# Side-chain replacements in an antibody Fv against a nucleotidyltransferase domain protein

The target was a polymerase beta nucleotidyltransferase domain-containing protein from Ignavibacteriota.

Target sequence: MQNKALNIINEINKVLEETYSDFKGIYFFGSQSKNINPIESDYDLALIFSRKIDRKFKNEIIDLIYGFDLKYEVVLDVKIFSESEIKNPITPFRRKIKNEGFFYGV

Starting Fv sequence: VH: EVQLVESGGGLVQPGGSLRLSCAASGFSVNNYLIHWVRQAPGKGLEWVASINKRVSFTSYADSVKGRFTISADTSKNTAYLQMNSLRAEDTAVYYCARPVAKADSSSGYYYRGIVYWGQGTLVTVSS VL: DIQMTQSPSSLSASVGDRVTITCRASQSNIRSLAWYQQKPGKAPKLLIYSDDILESGVPSRFSGSRSGTDFTLTISSLQPEDFATYYCQQRSLRRYTFGQGTKVEIK

Predicted complex (target, then binder):
Amino acid sequence: MQNKALNIINEINKVLEETYSDFKGIYFFGSQSKNINPIESDYDLALIFSRKIDRKFKNEIIDLIYGFDLKYEVVLDVKIFSESEIKNPITPFRRKIKNEGFFYGV
Amino acid sequence: EVQLVESGGGLVQPGGSLRLSCAASGFSVNNYLIHWVRQAPGKGLEWVASINKRVSFTSYADSVKGRFTISADTSKNTAYLQMNSLRAEDTAVYYCARPVAKADSSSGYYYRGIVYWGQGTLVTVSS
Amino acid sequence: DIQMTQSPSSLSASVGDRVTITCRASQSNIRSLAWYQQKPGKAPKLLIYSDDILESGVPSRFSGSRSGTDFTLTISSLQPEDFATYYCQQRSLRRYTFGQGTKVEIK
């Protein structure tokens, strides 16, 4: 379970680092990151880039990440944020990610 | 701009082999899921196989598992379907196809239908 | 693989009619369902994905819904260009299954 999540995170980190020079890393958060409520196979990930994040870029990333959903038979709940958005978390949701998530940098 | 062009169809005897090609343009086959979907004459659509080369993912329908192999060559930007031990029931138009993801603003979870389809290539397995 | 049973297999309808097509999954672990329209000699065209979301450029007379393992495509007022064969397609884990199709013909 946790090893499966780490394998997925490590592969995503490698792919995104190779593809995007401004990729910074992944927050793994939610109940699965703490192994509290593993009822579903879903993992919550926040992917961090230094660029401003628009809809077109989100679509591109979601298409790329979909391969991992299929490979690992899981549902990945993927958020995409800029570095500034997570450094200055103005919503409760962003604060949860920053404060409770585990960060795997590149 | 995104295009998929199938080739390699033809007439083949039962037990024979054939390799289909799906030449892609407008995107890299390495980065996206590619499907093969077939349609027998007068029949419905049947998913055959899928590949995502970047993550080393392949999947096959039970009807072709062990006989068909999906692959991709990034340098040629082409996906392939190697079909061995062909049977009459493999007679169909074979499409290659690519699904498209549309971003959910804050969720990465959702599934996409298949937006891009090639024109199809006919495979006939007959004595 | 999960079986998808479409009903009816064919129907006759007039322009302006409300048409309903149903797909039923053999298992409850369906993640999402898509609907396609196919005209003779053409590749399928995506109409609806994620059960009920219209693909870009698809007229609003098309709608989708889900209740458990039952999925429904509705055409609220049939138009001449809607005479075609319709397929549902499910994705559950890593498998894809199409329904057998529903042919919509002019009455």

Antibody residues carry the prefix H: (heavy chain) or L: (light chain), target residues have no prefix, and numbering is sequential along each chain. Every structure and binding effect described here was predicted by computation, not measured.

The site centred on the target helix running from K58 to K71, which presented I62, Y66 and L70 among charged residues such as D63. It extended to V15 and T19 on another helix, and to E73, V75 and D77 in the following loop and strand. Each mutant was made from, and compared with, the best design so far, called the parent sequence.

1. H:F57→Y, in CDR-H2, ranked about level with the parent sequence and was not kept. The phenylalanine had rested against L70 and K71, whereas the tyrosine retained only L70. Elsewhere H:N31 gained packing against L64, and H:A101 lost its packing against D63. The added hydroxyl appeared to be tolerated without offering any advantage.

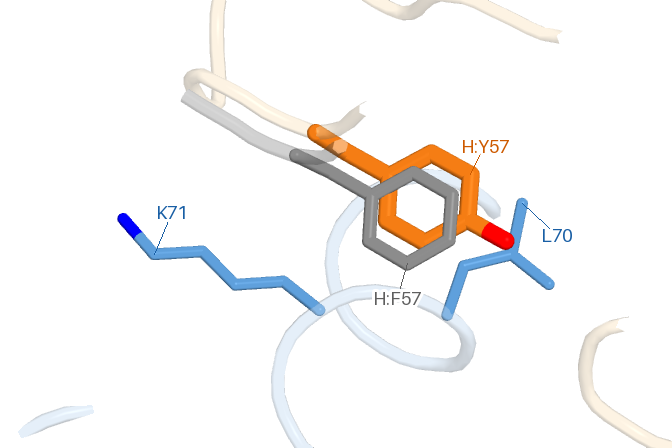
H:F57→Y beside L70 and K71, with the old side chain gray, the new one orange and target residues blue. These views use one predicted model apiece and draw its polar contacts as dashes; the text counts only contacts that most of the models share.

2. H:L33→W underperformed in silico and was discarded. This CDR-H1 leucine had lain against Y66 and L70, one helical turn apart. With tryptophan, the complex could not be modelled reliably. The indole may have been too large for a space that suited a compact hydrophobic side chain.

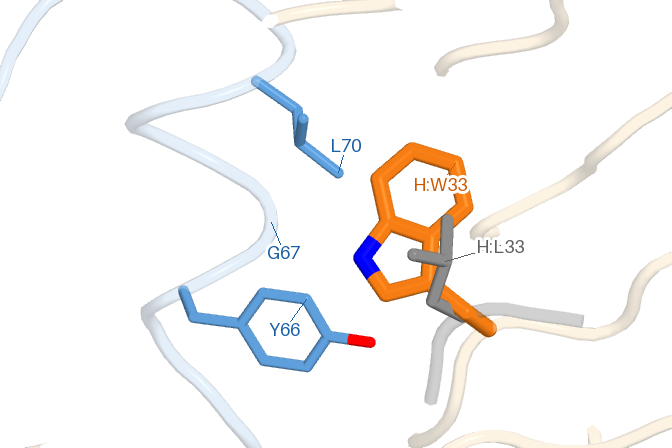
H:L33→W near Y66, G67 and L70.

3. H:G108→D made little difference to the ranking, and glycine stayed. Its backbone, in CDR-H3, had formed a hydrogen bond to D77, while the aspartate found no consistent partner on the target. That bond therefore seemed to contribute little to predicted binding.

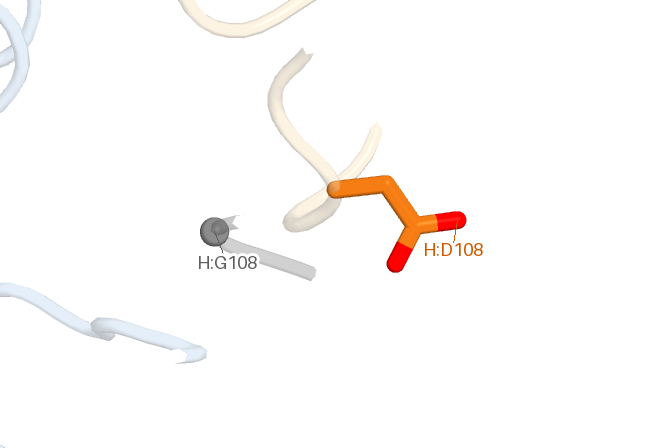
H:G108→D, with the old binder superimposed on the new pose and no target residue near enough to be drawn.

4. L:Y96→Q was favored by the calculation and entered the parent sequence. The CDR-L3 tyrosine had only grazed Y66 and L70, and the glutamine kept just a marginal contact with Y66. No new interaction explained the gain, although a slimmer, more flexible side chain may have been easier to accommodate beside the helix.

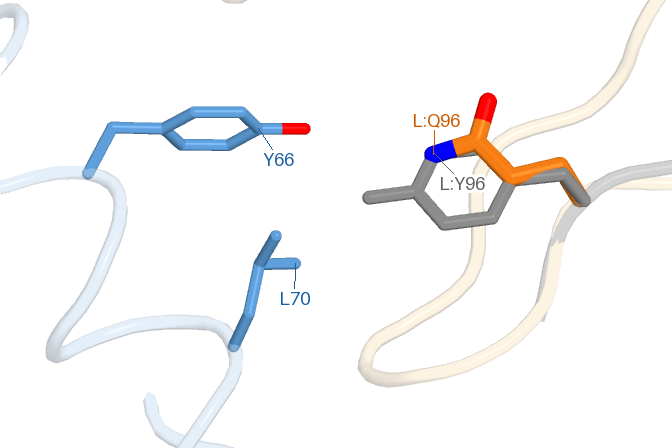
L:Y96→Q near Y66 and L70.

5. H:F57→H scored below the new parent sequence and was dropped. Histidine met L70 and K71 just as phenylalanine had. Its smaller, more polar ring was probably a poorer match for the leucine and the hydrocarbon portion of the lysine, even though the contact partners were unchanged.

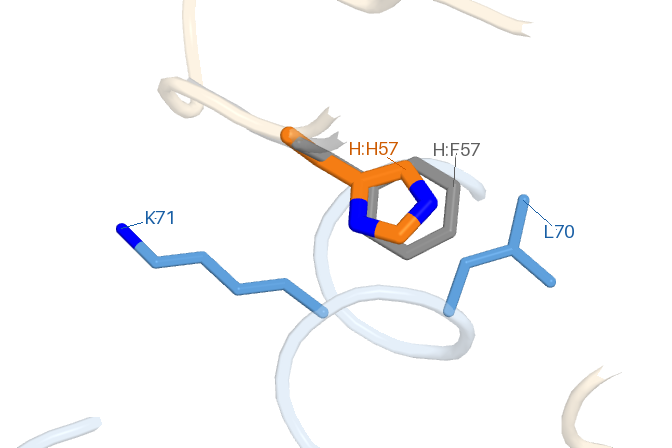
H:F57→H beside L70 and K71.

6. H:R54→A outperformed the parent sequence in silico and was carried forward. The CDR-H2 arginine had leaned on V15, whereas alanine scarcely reached V15 and L64. Packing between H:A103 and K58 also disappeared, so the improvement came despite lost contact. Holding a bulky guanidinium group beside this hydrophobic patch may have cost more than it returned.

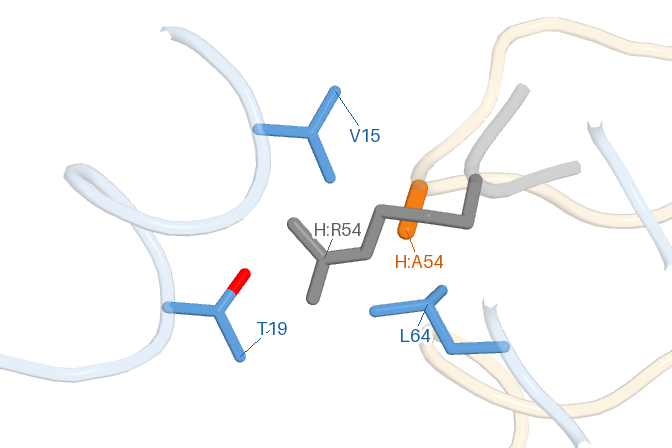
H:R54→A near V15, T19 and L64.

7. H:R98→Y/L:L93→R/L:R94→Y ranked far lower and was rejected. In the parent sequence, H:R98 of CDR-H3 had only skirted D63. In CDR-L3, L:L93 had covered E73, V74 and V75, and L:R94 had formed a salt bridge with E73. The mutant gave no dependable model of the complex. Removing that charge pair and placing an arginine beside two valines were both plausible costs, but the three replacements could not be judged separately.

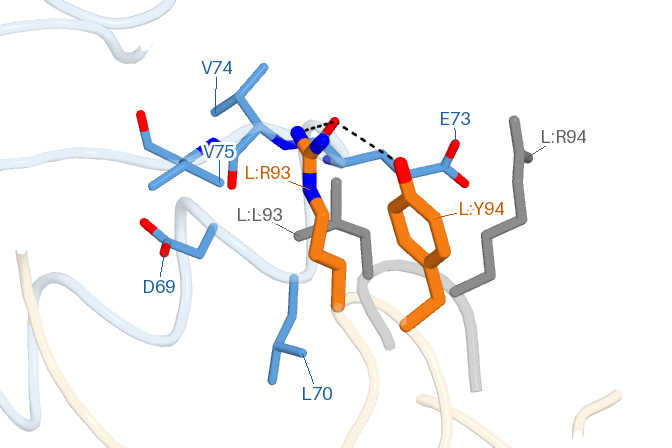
L:L93→R/L:R94→Y with D69, L70, E73, V74 and V75.

8. H:R98→K was expected to hurt binding, so arginine was retained. Lysine formed a salt bridge with D63, which arginine hardly reached in the parent sequence. In addition, H:Y32 gained contact with L64, and L:R94 gained a hydrogen bond to the K71 backbone. These additions did not explain the decline. Arginine may have helped to support the base of CDR-H3 in a way that lysine could not.

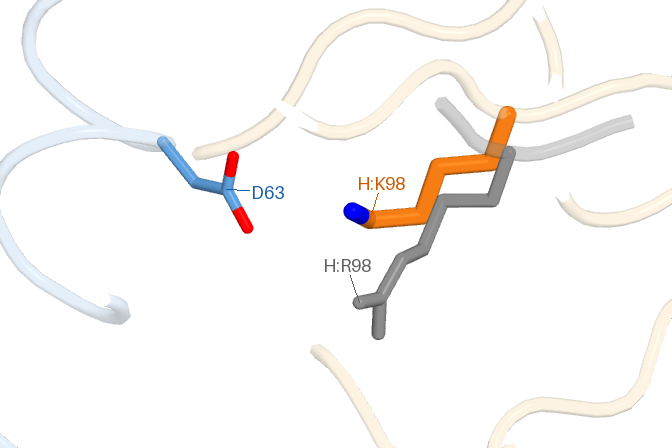
H:R98→K beside D63.

9. H:S56→F/H:F57→M/H:G108→R was strongly disfavored by the calculation and set aside. H:F57 had packed against L70 and K71, while H:S56 had made only glancing contact with K71, and H:G108 with D77 and K79. The mutant could not be placed on the target with confidence. It enlarged two small residues and removed the ring at H:57 in one step, and any of these changes could have contributed.

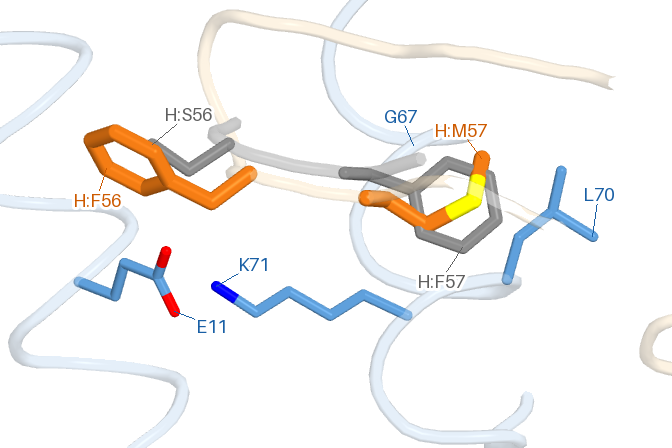
H:S56→F/H:F57→M with E11, G67, L70 and K71.

10. H:F57→Y, repeated in the updated parent sequence, again scored about the same and was not adopted. This time tyrosine preserved the contacts with both L70 and K71. The six-membered aromatic ring shared by the two residues seemed to be the useful feature, with the hydroxyl adding little.

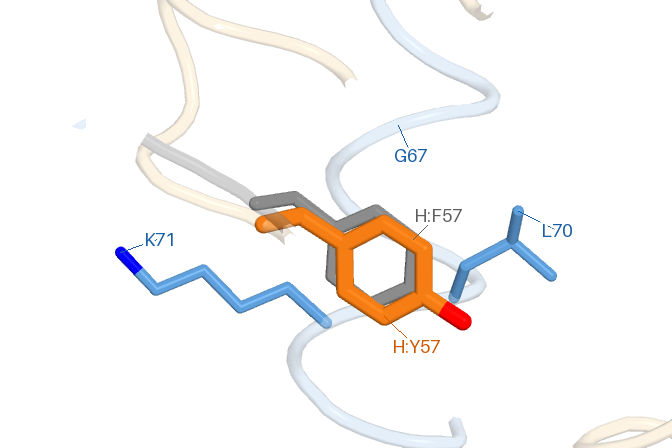
H:F57→Y near G67, L70 and K71.

11. H:S56→W scored far below the parent sequence, and serine remained. Serine had brushed K71, and tryptophan made similarly faint contacts with K71 and E11, which did not account for so large a drop. The indole may have disturbed the CDR-H2 turn between H:V55 and H:F57 without finding a surface to bury itself against.

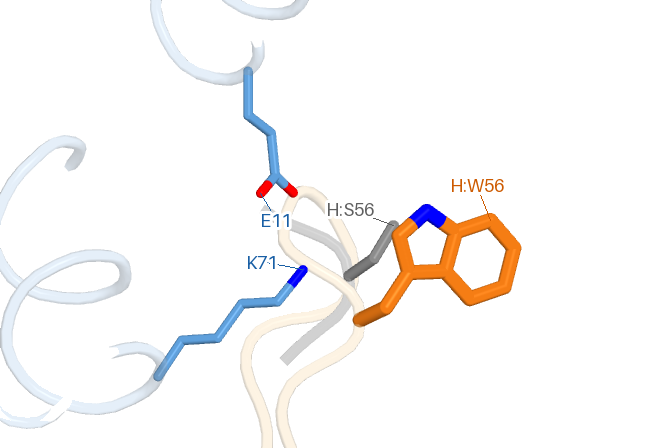
H:S56→W near E11 and K71.

12. H:N31→L was expected to help binding and became part of the parent sequence. The CDR-H1 asparagine had lain at the fringe of T19, D63 and L64, whereas leucine settled against T19. A nonpolar side chain of similar size probably made better use of the threonine methyl group than the amide had.

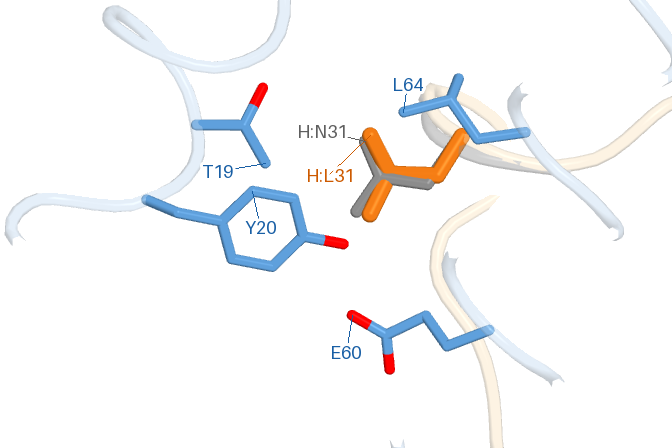
H:N31→L with T19, Y20, E60 and L64.

13. H:F57→M, now made alone, underperformed by a wide margin in silico and was not kept. Methionine still reached L70 and K71, while in CDR-H3 the contact with I62 passed from H:Y109 to H:Y110. Together with the tyrosine and histidine results, this suggested that hydrophobicity alone was insufficient and that the position needed a broad, flat, largely nonpolar ring. The same replacement may also have contributed to the decline of mutant 9.

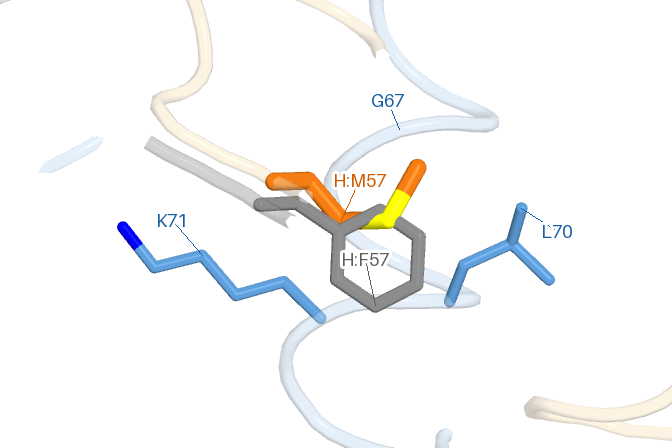
H:F57→M beside G67, L70 and K71.

14. H:V100→S/H:Y110→F/L:L93→G ranked higher, and all three replacements were carried forward. In CDR-H3, serine at H:100 stayed as marginal to D63 as valine had been, and phenylalanine at H:110 lost the tyrosine's faint contact with I39. Glycine at L:93 gave up the leucine's packing against E73 and only skimmed L70 and E73. The gains appeared at unchanged residues: H:S107 met K79, and H:Y109 packed against V78 and hydrogen-bonded to its backbone. The smaller side chains may have let CDR-H3 settle against the target strand, although no single replacement could be credited.

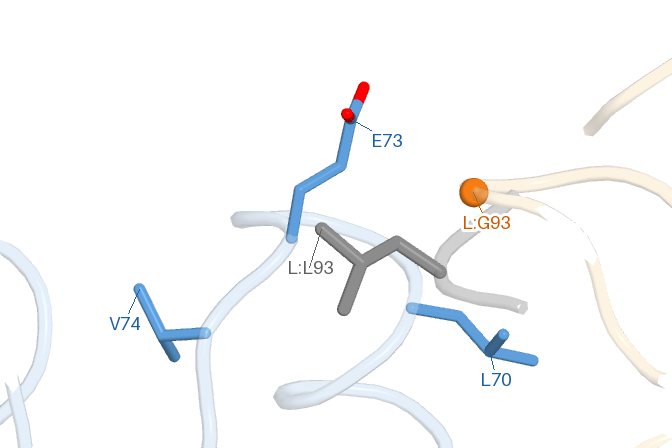
L:L93→G near L70, E73 and V74.

15. H:N52→R was heavily disfavored by the calculation and discarded. The CDR-H2 asparagine had sat just within reach of D63, L64 and G67. Arginine hydrogen-bonded to the backbone of L64 and Y66 and contacted F68, while L:R91 gained a salt bridge with D69. However, H:L33 lost its packing against L70, as did H:V55 against G67 and K71. The long side chain apparently displaced these close-fitting neighbours, a loss that the new polar bonds did not repay.

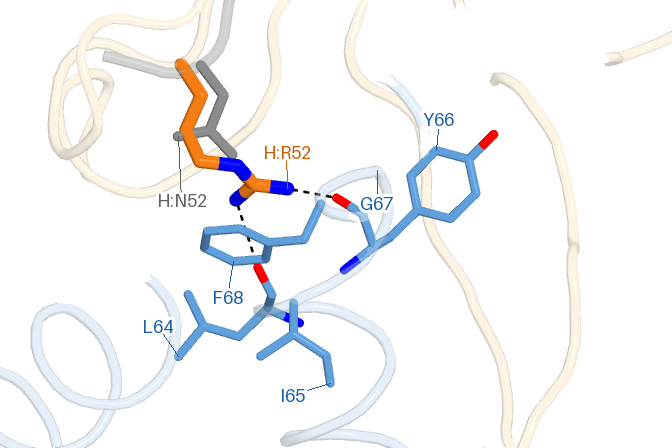
H:N52→R with L64, I65, Y66, G67 and F68, the old binder superimposed on the new pose.

16. H:A54→K was roughly neutral in the calculation, and alanine stayed. Lysine turned the slight contacts with V15 and L64 into fuller packing, but H:L31 lost its contact with T19, and the two effects may have cancelled. Because lysine was tolerated, neither length nor positive charge alone explained the earlier benefit of removing arginine here.

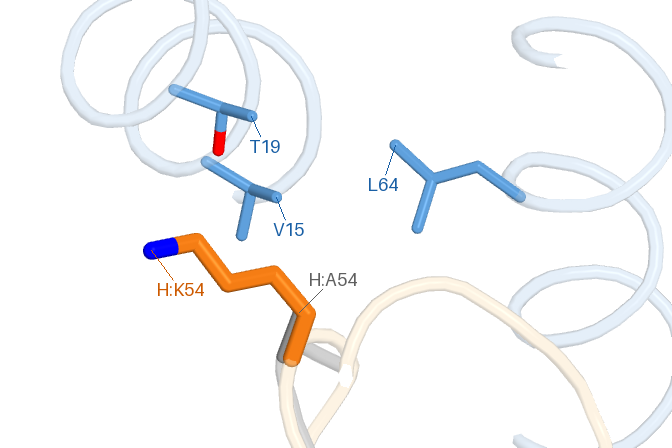
H:A54→K near V15, T19 and L64.

17. L:R91→M scored on a par with the parent sequence, which was left unchanged. The CDR-L3 arginine had lain against Y66 and L70. Methionine kept the contact with Y66 and added a hydrogen bond to it through its own backbone, but no longer packed against L70. A long side chain alongside Y66 thus seemed sufficient, with or without a charge.

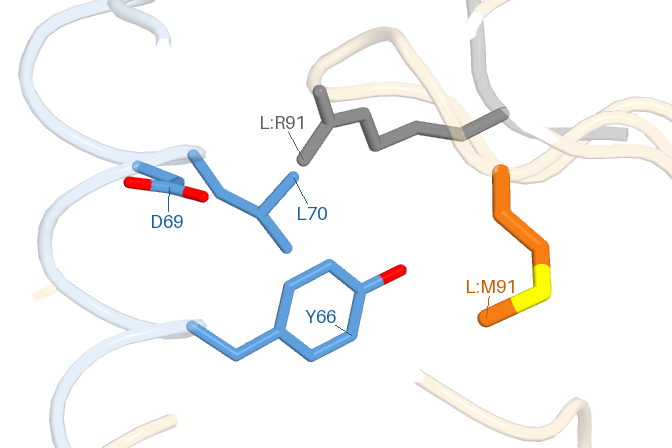
L:R91→M with Y66, D69 and L70.

The best design overall was mutant 14, which carried H:N31→L/H:R54→A/H:V100→S/H:Y110→F/L:L93→G/L:Y96→Q. It ranked far higher than the starting Fv, and its interface was predicted with confidence.

Final Fv sequence: VH: EVQLVESGGGLVQPGGSLRLSCAASGFSVNLYLIHWVRQAPGKGLEWVASINKAVSFTSYADSVKGRFTISADTSKNTAYLQMNSLRAEDTAVYYCARPSAKADSSSGYFYRGIVYWGQGTLVTVSS VL: DIQMTQSPSSLSASVGDRVTITCRASQSNIRSLAWYQQKPGKAPKLLIYSDDILESGVPSRFSGSRSGTDFTLTISSLQPEDFATYYCQQRSGRRQTFGQGTKVEIK

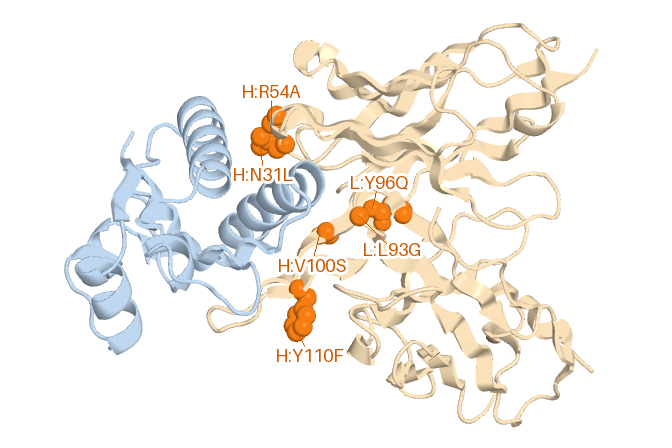
The final complex, with the target pale blue, the binder pale orange and side chains that differ from the start shown as orange spheres.

For this target, the predictions favored a close hydrophobic fit along the helix from Y66 to K71. In the final model, H:L33 and L:R91 lay against Y66 and L70, H:V55 covered G67, F68 and K71, and H:F57 rested on L70 and K71. Phenylalanine or tyrosine suited H:57, leucine was preferred to tryptophan at H:33, and either arginine or methionine served at L:91. Toward the other end of the helix, leucine was favored at H:31, against T19 and E60, next to H:Y32 against E60 and D63.

CDR-H3 supplied aromatic packing and backbone hydrogen bonds. H:Y109 and H:Y111 shared I62, H:Y109 bonded to the backbone of L76 and V78, and the main chain of H:A101, H:A103 and H:S106 bonded to D63, N59 and K58, respectively. The light chain supplied complementary charge, pairing L:R31 with D69 and L:R94 with E73. None of these residues was replaced alone, so the case for keeping them rested mainly on the modelled contacts.

At the margins, the predictions favored several smaller side chains: alanine at H:54 (with lysine about equal), glutamine at L:96, and H:S100, H:F110 and L:G93 as a set. They disfavored tryptophan at H:33 or H:56, arginine at H:52, histidine or methionine at H:57, and lysine in place of H:R98. Above all, they favored preserving the packing on the central helix over adding polar bonds at its expense.